# Designing a minibinder against a bacterial prolyl isomerase

The surface this binder covers is a patchwork of strands, loops and a short helix, where aromatic and aliphatic side chains lie among polar and charged ones. It belongs to a peptidyl-prolyl cis-trans isomerase from Betaproteobacteria. The binder has 71 residues and meets it with its first helix, its third helix and a short tail.

The target sequence is: MRLTTNQGVIELGLDRNHAPVTVDNFLKYVNDGFYNGTVFHRVISNFVIQGGGVIRTNAGLSEKTPTYPAITLESQNGLSNVRGTLAMARTAVADSATSQFYVNVVDNLNLNYVNAANPGYAVFGQVTVGMDVVDKIRAVNTNAQDVPLVDVTITEAKVIQ

The starting binder is: QRRKLTREERADFVREAVAELRAKGIKDPYDRDEQIARMRKSPLVRDYSEEELDQLYKQVKGMFKMMNQQQ

A model of the two together, with the target as the first chain:
């Protein structure tokens, strides 16, 4: 699938075999146009770029209401949070992921499943084209809350095959 | 001089650092200088360069933020 951003194009390979529930959920948001106009609202240069749930309004950044129920955590799927992988953000509740996702810009093995107390984050794909664009995004100037000073916007998310 | 942590040992260090912050009820562990000073007390990483400690700081901060994310 393809993310077109104001910083360039990122293409993602999705691993339905290892993360079937997560991939199907992500594609529902893509096909509904949910990600169009959302920003990468959390950018930490030696950690992740995170987006897919926040929009810019006249009043500031605002969370979009998720349109599908939270999904089960597929973090025990054999995929590792290494640089270039795509994973779901969530709350402290393991089965709480909805729309938000992140791309690992370094190896983040600390985000992998360990046990019930550290259930980790579900990897469901990887960057196939545009890791240079991801590296550009990770390096933008951010405020003290790790929000880019100039919005990094997903202008279109779509399935291309 | 102590040898550098492996990738797996670094992951353990980051997880343990986040767990300690949460167990102490610390809600805002984002001051860079304060967190680097805390790392300078650890025999595992105290001899790391400022750049290496900054990288660890960002991983600890990032993981802490992700674990405390609200919908």

Every structure and every effect on binding described here is computed, and none is measured. Each design is made from the best design so far and compared with it.

1. What does the charge reversal E8R do? The binder's E8, in helix 1, only grazes the target's L109. The substitution is expected to hurt, and E8 stays. R8 grazes L109 in the same way, so the local contact doesn't explain the result. Farther off, the binder's Q69 loses its hydrogen bonds to the target's R42 and Q100, which may matter more.

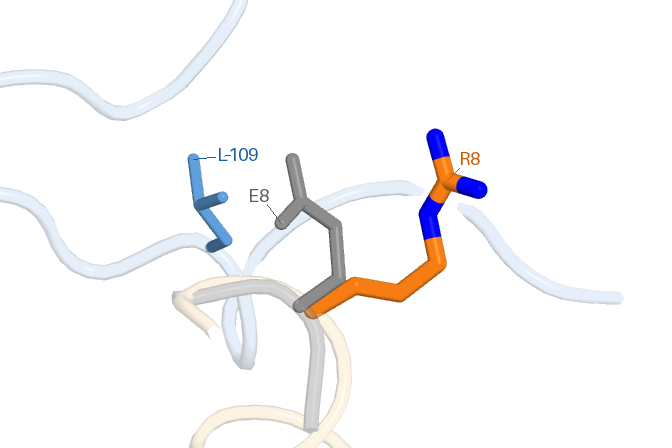
E8R beside the target's L109, with the old side chain in gray, the new one in orange and target residues in blue. These views use one predicted model apiece and draw its polar contacts as dashes; the discussion ignores those that don't recur across predictions.

2. How does K58Q fare in helix 3? The binder's K58 rests against the target's I44 and N46 and hydrogen-bonds to S45. This design comes out ahead in the prediction and becomes the best design so far. Q58 keeps those contacts and adds a hydrogen bond to the backbone of N46. A shorter, uncharged side chain may simply suit this uncharged patch better, whatever the new bond contributes.

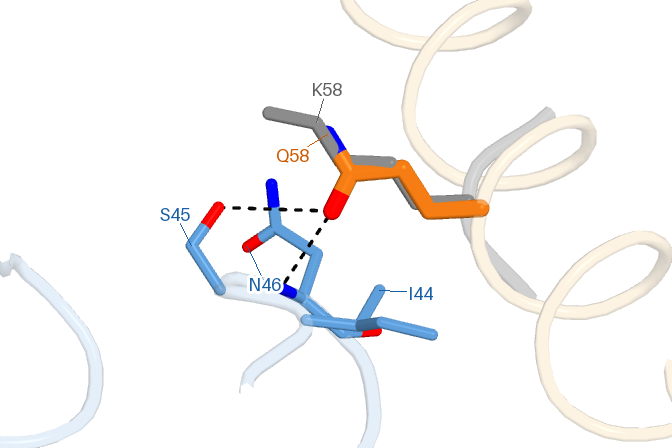
K58Q with the target's I44, S45 and N46.

3. What happens with an aromatic ring in helix 1, R7W? The binder's R7 forms a salt bridge with the target's D107 and lies against L109. The result is a poorer predicted binder, so R7 is kept. W7 cannot pair with the aspartate and hardly reaches L109. The design probably gives up a useful charge pair and gets no hydrophobic packing in return.

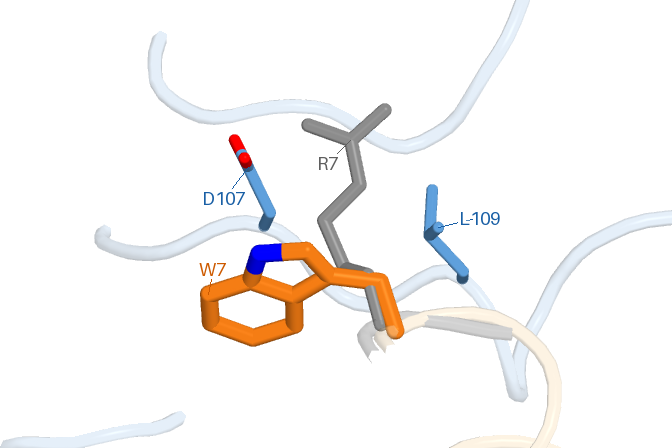
R7W with the target's D107 and L109.

4. Does the extra carbon of V14L matter? The binder's V14, in helix 1, sits against the target's N110. The prediction is essentially unchanged, and valine stays. L14 touches the same asparagine and finds no new partner, which suggests that a longer side chain is tolerated here but has little more to reach.

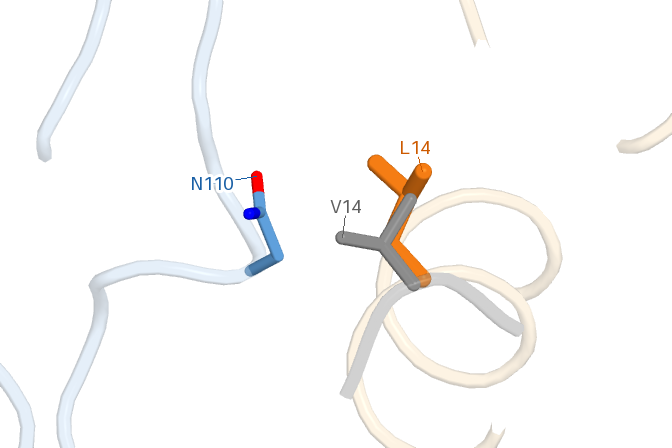
V14L against the target's N110.

5. What about V14I together with R22Q? The binder's V14 touches the target's N110, while R22, farther along helix 1, just brushes A92. The pair is expected to help, and both substitutions join Q58 in the best design so far. I14 still lies against N110, and Q22 has no lasting contact with the target. Elsewhere, the binder's Q58 gains a hydrogen bond to the side chain of N46, Q69 settles against the target's R90, and K65 comes close to the like-charged R42. A snugger fit at 14 or the loss of a positive charge at 22 could be responsible, but neither substitution can be credited alone.

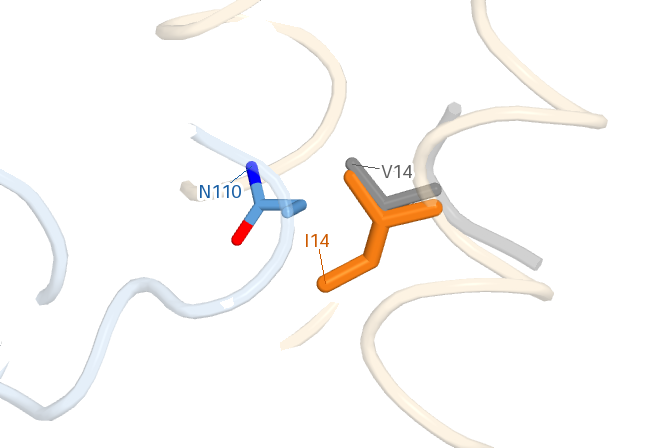
V14I against the target's N110.

6. How does the tail respond to Q69L? The binder's Q69 hydrogen-bonds to the target's R42, Q50 and Q100 and leans on R90. This design is expected to be a weaker binder and is set aside. L69 has only fleeting contact with R42, R90, T91 and A92. Leucine is close to glutamine in size but has no side-chain donor or acceptor, so the likely cost is the loss of that polar network.

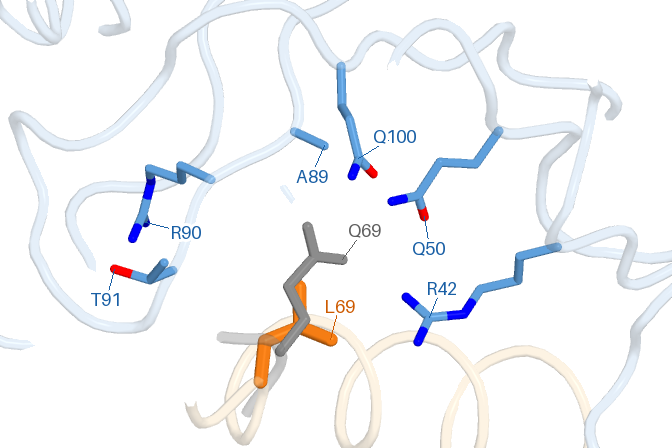
Q69L among the target's R42, Q50, R90, T91 and Q100.

7. What comes of pairing Q55S with K65D in helix 3? The binder's Q55 touches the target's N46. K65 forms a salt bridge with D146, hydrogen-bonds to the backbone of Q145 and lies against the like-charged R42. The pair comes out behind in the prediction and is dropped. S55 still touches N46, but D65 loses the lysine's interactions and puts a negative charge near D146. That repulsion is the more plausible cause, though the two substitutions are not tested separately.

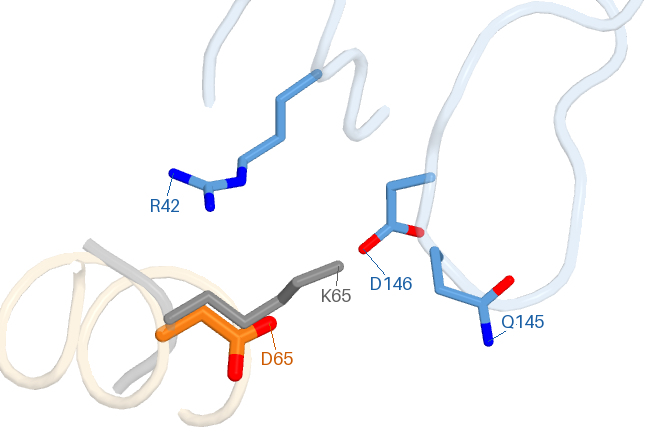
K65D with the target's R42, Q145 and D146.

8. What is the effect of R15M with M67A? The binder's R15, in helix 1, hydrogen-bonds to the backbone of the target's L109 and stretches over N110, V114 and N118. M67, in helix 3, skims T91, A92 and Y121. Together the substitutions are expected to hurt, and neither is kept. M15 retains N110 and N118 but loses V114 and the backbone bond, while A67 stays marginal. The binder's Q59 also loses its hydrogen bonds to the target's D107 backbone and N108. The cost could come from either position or from that shift.

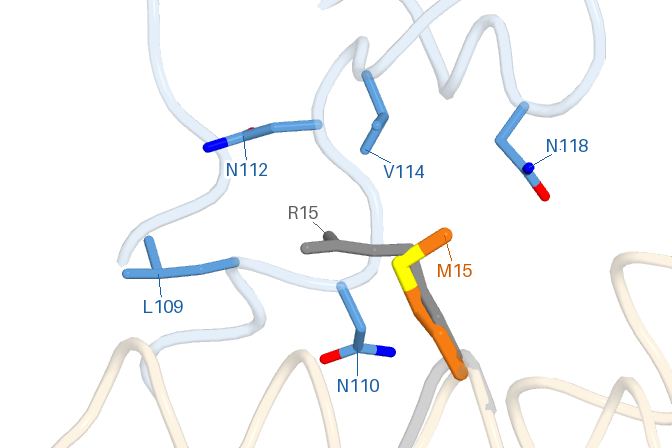
R15M with the target's L109, N110, V114 and N118.

9. What does a larger side chain do in A11F? The binder's A11, in helix 1, sits against the target's L109 and N110. This design is a far poorer predicted binder, and alanine stays. F11 touches N110 and V114 but no longer L109, and the binder's R15, a turn away, loses its hold on L109, N110 and V114. The ring seems too big for a spot where the helix lies close to the target, and it probably crowds its neighbor out.

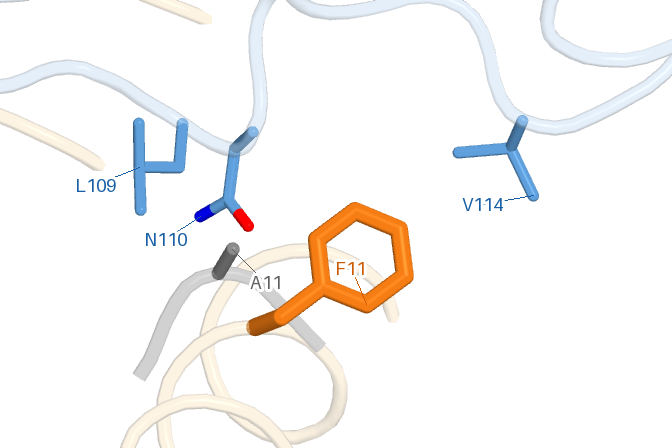
A11F with the target's L109, N110 and V114.

10. How does M67V compare? The binder's M67 has only glancing contact with the target's T91, A92 and Y121. The prediction comes out about level, so methionine remains. V67 brushes A92 and Y121 just as lightly. The position appears to lie at the rim of the interface, where this change of shape makes little difference.

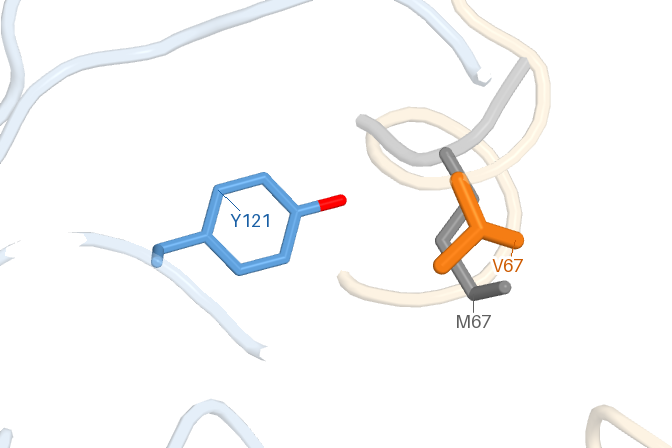
M67V near the target's Y121.

11. What if two long side chains become valine, R15V and M63V? The binder's R15 bonds to the backbone of the target's L109 and covers N110, V114 and N118, while M63 reaches from helix 3 to N110 and L111. The design is expected to be a much weaker binder and is discarded. V15 touches only N110, and V63 leaves N110 and L111 for F47. The binder's Q59 loses its bond to the D107 backbone, and Q69 its bond to Q50. Withdrawing from the target's short helix on both sides at once may be what costs so much.

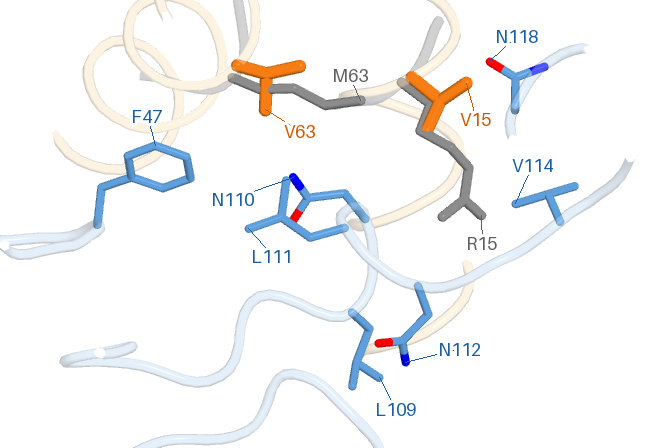
R15V and M63V with the target's F47, L109, N110, L111, V114 and N118.

12. What does E8R do in a binder that now carries I14, Q22 and Q58? The binder's E8 still only grazes the target's L109. This time the prediction hardly moves, and E8 is kept. R8 makes no sustained contact with the target, and the hydrogen bonds from Q69 that design 1 lost survive here. The earlier setback therefore probably depended on the surrounding design more than on any direct role for position 8.

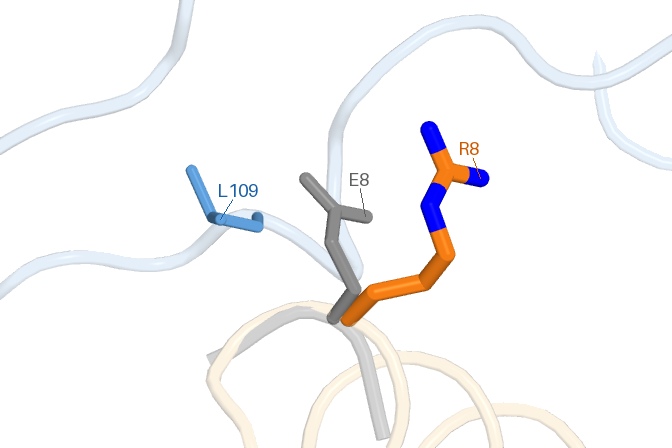
E8R near the target's L109.

13. How do M63V and M67A work together? The binder's M63 lies against the target's N110 and L111, and M67 skims T91, A92 and Y121. This combination comes out behind in the prediction, so both methionines stay. V63 again touches F47 in place of N110 and L111, A67 remains peripheral, and the binder's Q59 loses its bonds to D107 and N108. Position 63 is the likelier source, given its closer packing, but M67A also appears in design 8 and cannot be cleared.

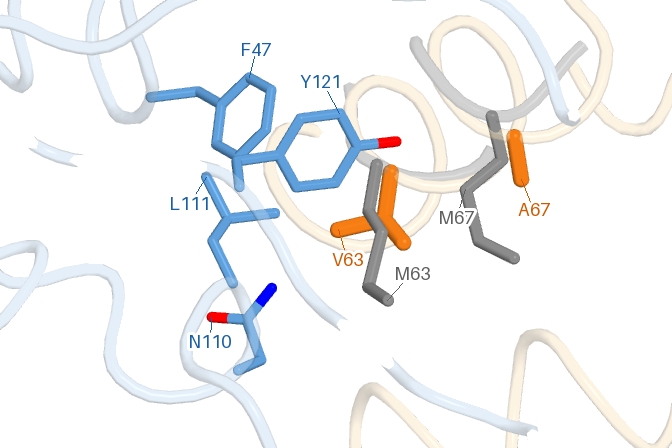
M63V and M67A with the target's F47, N110, L111 and Y121.

14. What happens when Q58L replaces an amide with a hydrocarbon? The binder's Q58 lies against the target's I44 and N46 and hydrogen-bonds to S45 and to both the side chain and backbone of N46. Predicted binding is about the same, and glutamine stays. L58 keeps the packing without those hydrogen bonds, while the backbone of the binder's Q55 gains one to N46. Since glutamine and leucine do equally well, the gain in design 2 may owe more to removing lysine than to adding a bond.

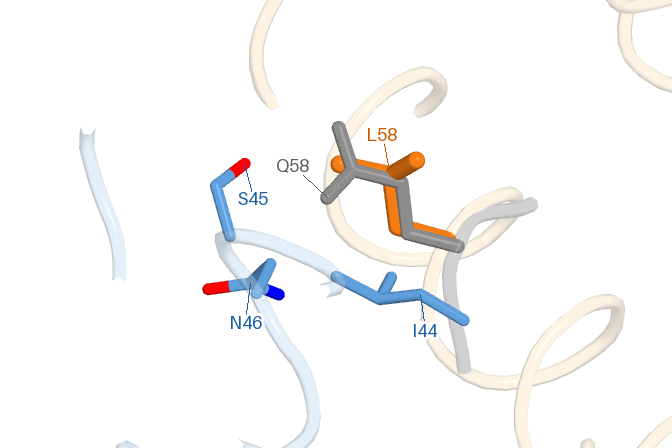
Q58L with the target's I44, S45 and N46.

15. Where does R15E with M63L lead? The binder's R15 spans the target's L109, N110, V114 and N118, and M63 touches N110 and L111. The pair is expected to hurt badly and is not carried forward. E15 scarcely reaches N110, and L63 keeps N110 but loses L111. The binder's Q59 comes away from F47, D107 and N108. Both helices seem to lose their grip on the same stretch of target, though the blame cannot be divided between the substitutions.

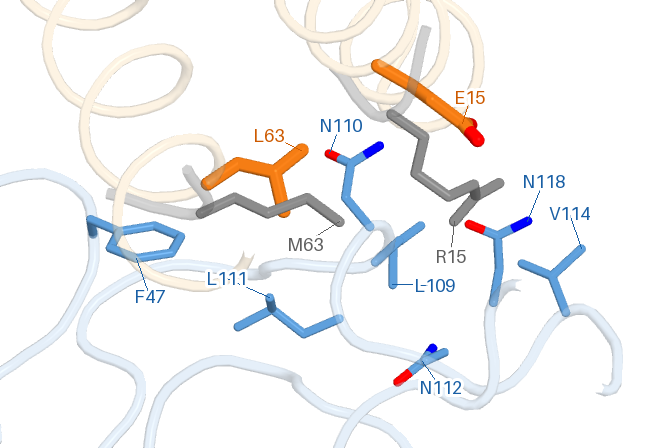
R15E and M63L with the target's F47, L109, N110, L111, V114 and N118.

16. What does R15V do on its own? The binder's R15 supplies a hydrogen bond to the backbone of the target's L109 and packing against N110, V114 and N118. The prediction shows no real change, and arginine is retained. V15 touches only N110, while the binder's R7 and E8 gain packing against D107 and L109, perhaps in compensation. Arginine's many contacts are apparently dispensable here. The large predicted loss in design 11 thus points to M63V, either alone or in combination with R15V.

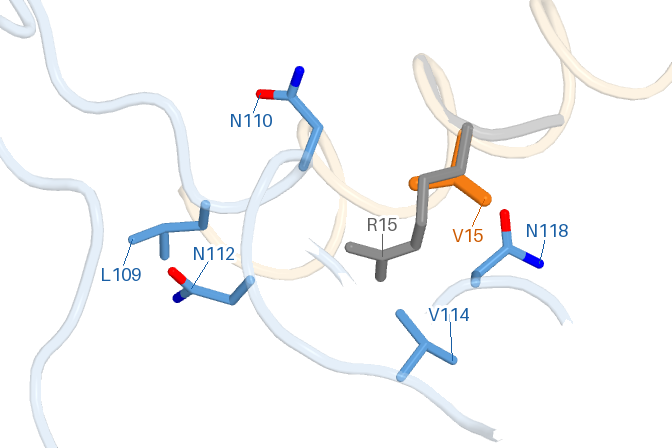
R15V with the target's L109, N110, V114 and N118.

17. How does the chemically conservative pair R15K and M63L do? The binder's R15 reaches from the target's L109 to N118, and M63 rests on N110 and L111. The design is a poorer predicted binder, and both original residues stay. K15 touches only N110, L63 has just faint contact with F47, N110 and L111, and the binder's Q59 again loses F47, D107 and N108. Because position 15 tolerates valine with equally little contact, suspicion falls on M63L. Branched leucine may be unable to follow methionine's path.

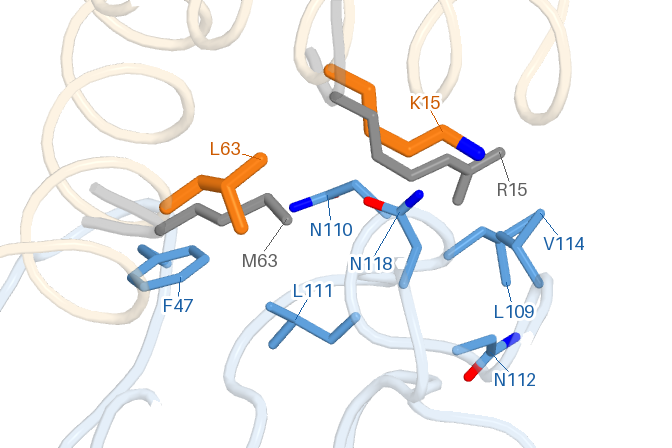
R15K and M63L with the target's F47, L109, N110, L111, V114 and N118.

18. What does the same exchange do a turn farther on, in M66L? The binder's M66 sits among the target's aromatic F47, Y102 and Y121. The two designs are roughly even in the prediction, so M66 remains. L66 keeps both tyrosines and trades F47 for A89 and L111. This hydrophobic pocket seems able to accept a different shape as long as it stays well filled.

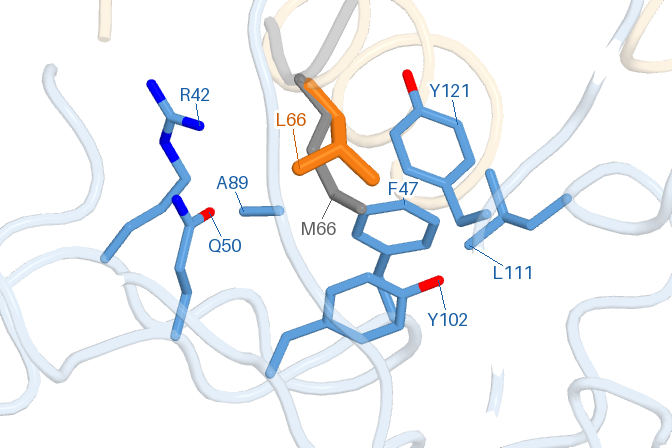
M66L with the target's F47, A89, Y102, L111 and Y121.

19. And what about leucine's isomer, in M66I? The starting point is again the binder's M66 against the target's F47, Y102 and Y121. This design is expected to be a weaker binder, and methionine is kept. I66 touches the tyrosines but loses F47 without picking up A89 or L111. In the tail, Q69 and Q71 slip off the target's R90 and E63. Isoleucine branches next to the backbone, which probably keeps it from filling the pocket as methionine and leucine do.

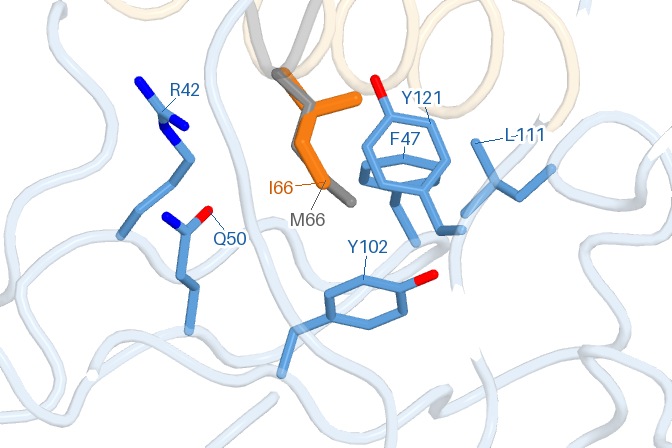
M66I with the target's F47, Y102, L111 and Y121.

The best design overall is design 5, which carries V14I, R22Q and K58Q. It is expected to be a far stronger binder than the starting design, and its interface is predicted with confidence.

Its sequence is: QRRKLTREERADFIREAVAELQAKGIKDPYDRDEQIARMRKSPLVRDYSEEELDQLYQQVKGMFKMMNQQQ

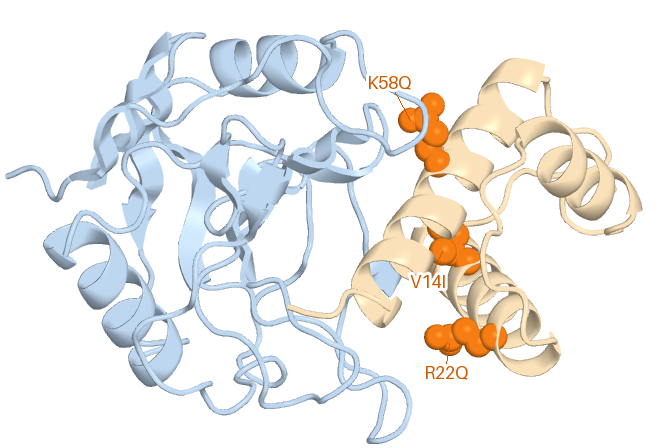
The whole final complex, with the target in pale blue, the binder in pale orange and the side chains that differ from the start as orange spheres.

So what does this target want from a binder? In helix 1, the predictions favor a small residue at 11, close against the target's L109 and N110, and arginine at 7 to pair with D107. Bulky aromatics fare poorly at both, especially at 11. Isoleucine at 14 and glutamine at 22 are favored as a pair. Position 15 accepts valine as well as arginine, and positions 8 and 67 lie at the margins.

In helix 3, the predictions favor an uncharged glutamine or leucine at 58, over the target's I44 and N46, and methionine or leucine at 66, in the pocket lined by Y102 and Y121. Methionine at 63, reaching N110 and L111, looks worth preserving. Every design that replaces it falls behind and disturbs the hydrogen bonding of the binder's Q59, although each carries a second substitution too. Lysine at 65 suits the target's D146, and the tail's glutamine at 69 suits the polar cluster of R42, Q50 and Q100. The predictions argue against valine or leucine at 63, isoleucine at 66, a hydrophobic residue at 69 and, probably, a negative charge at 65.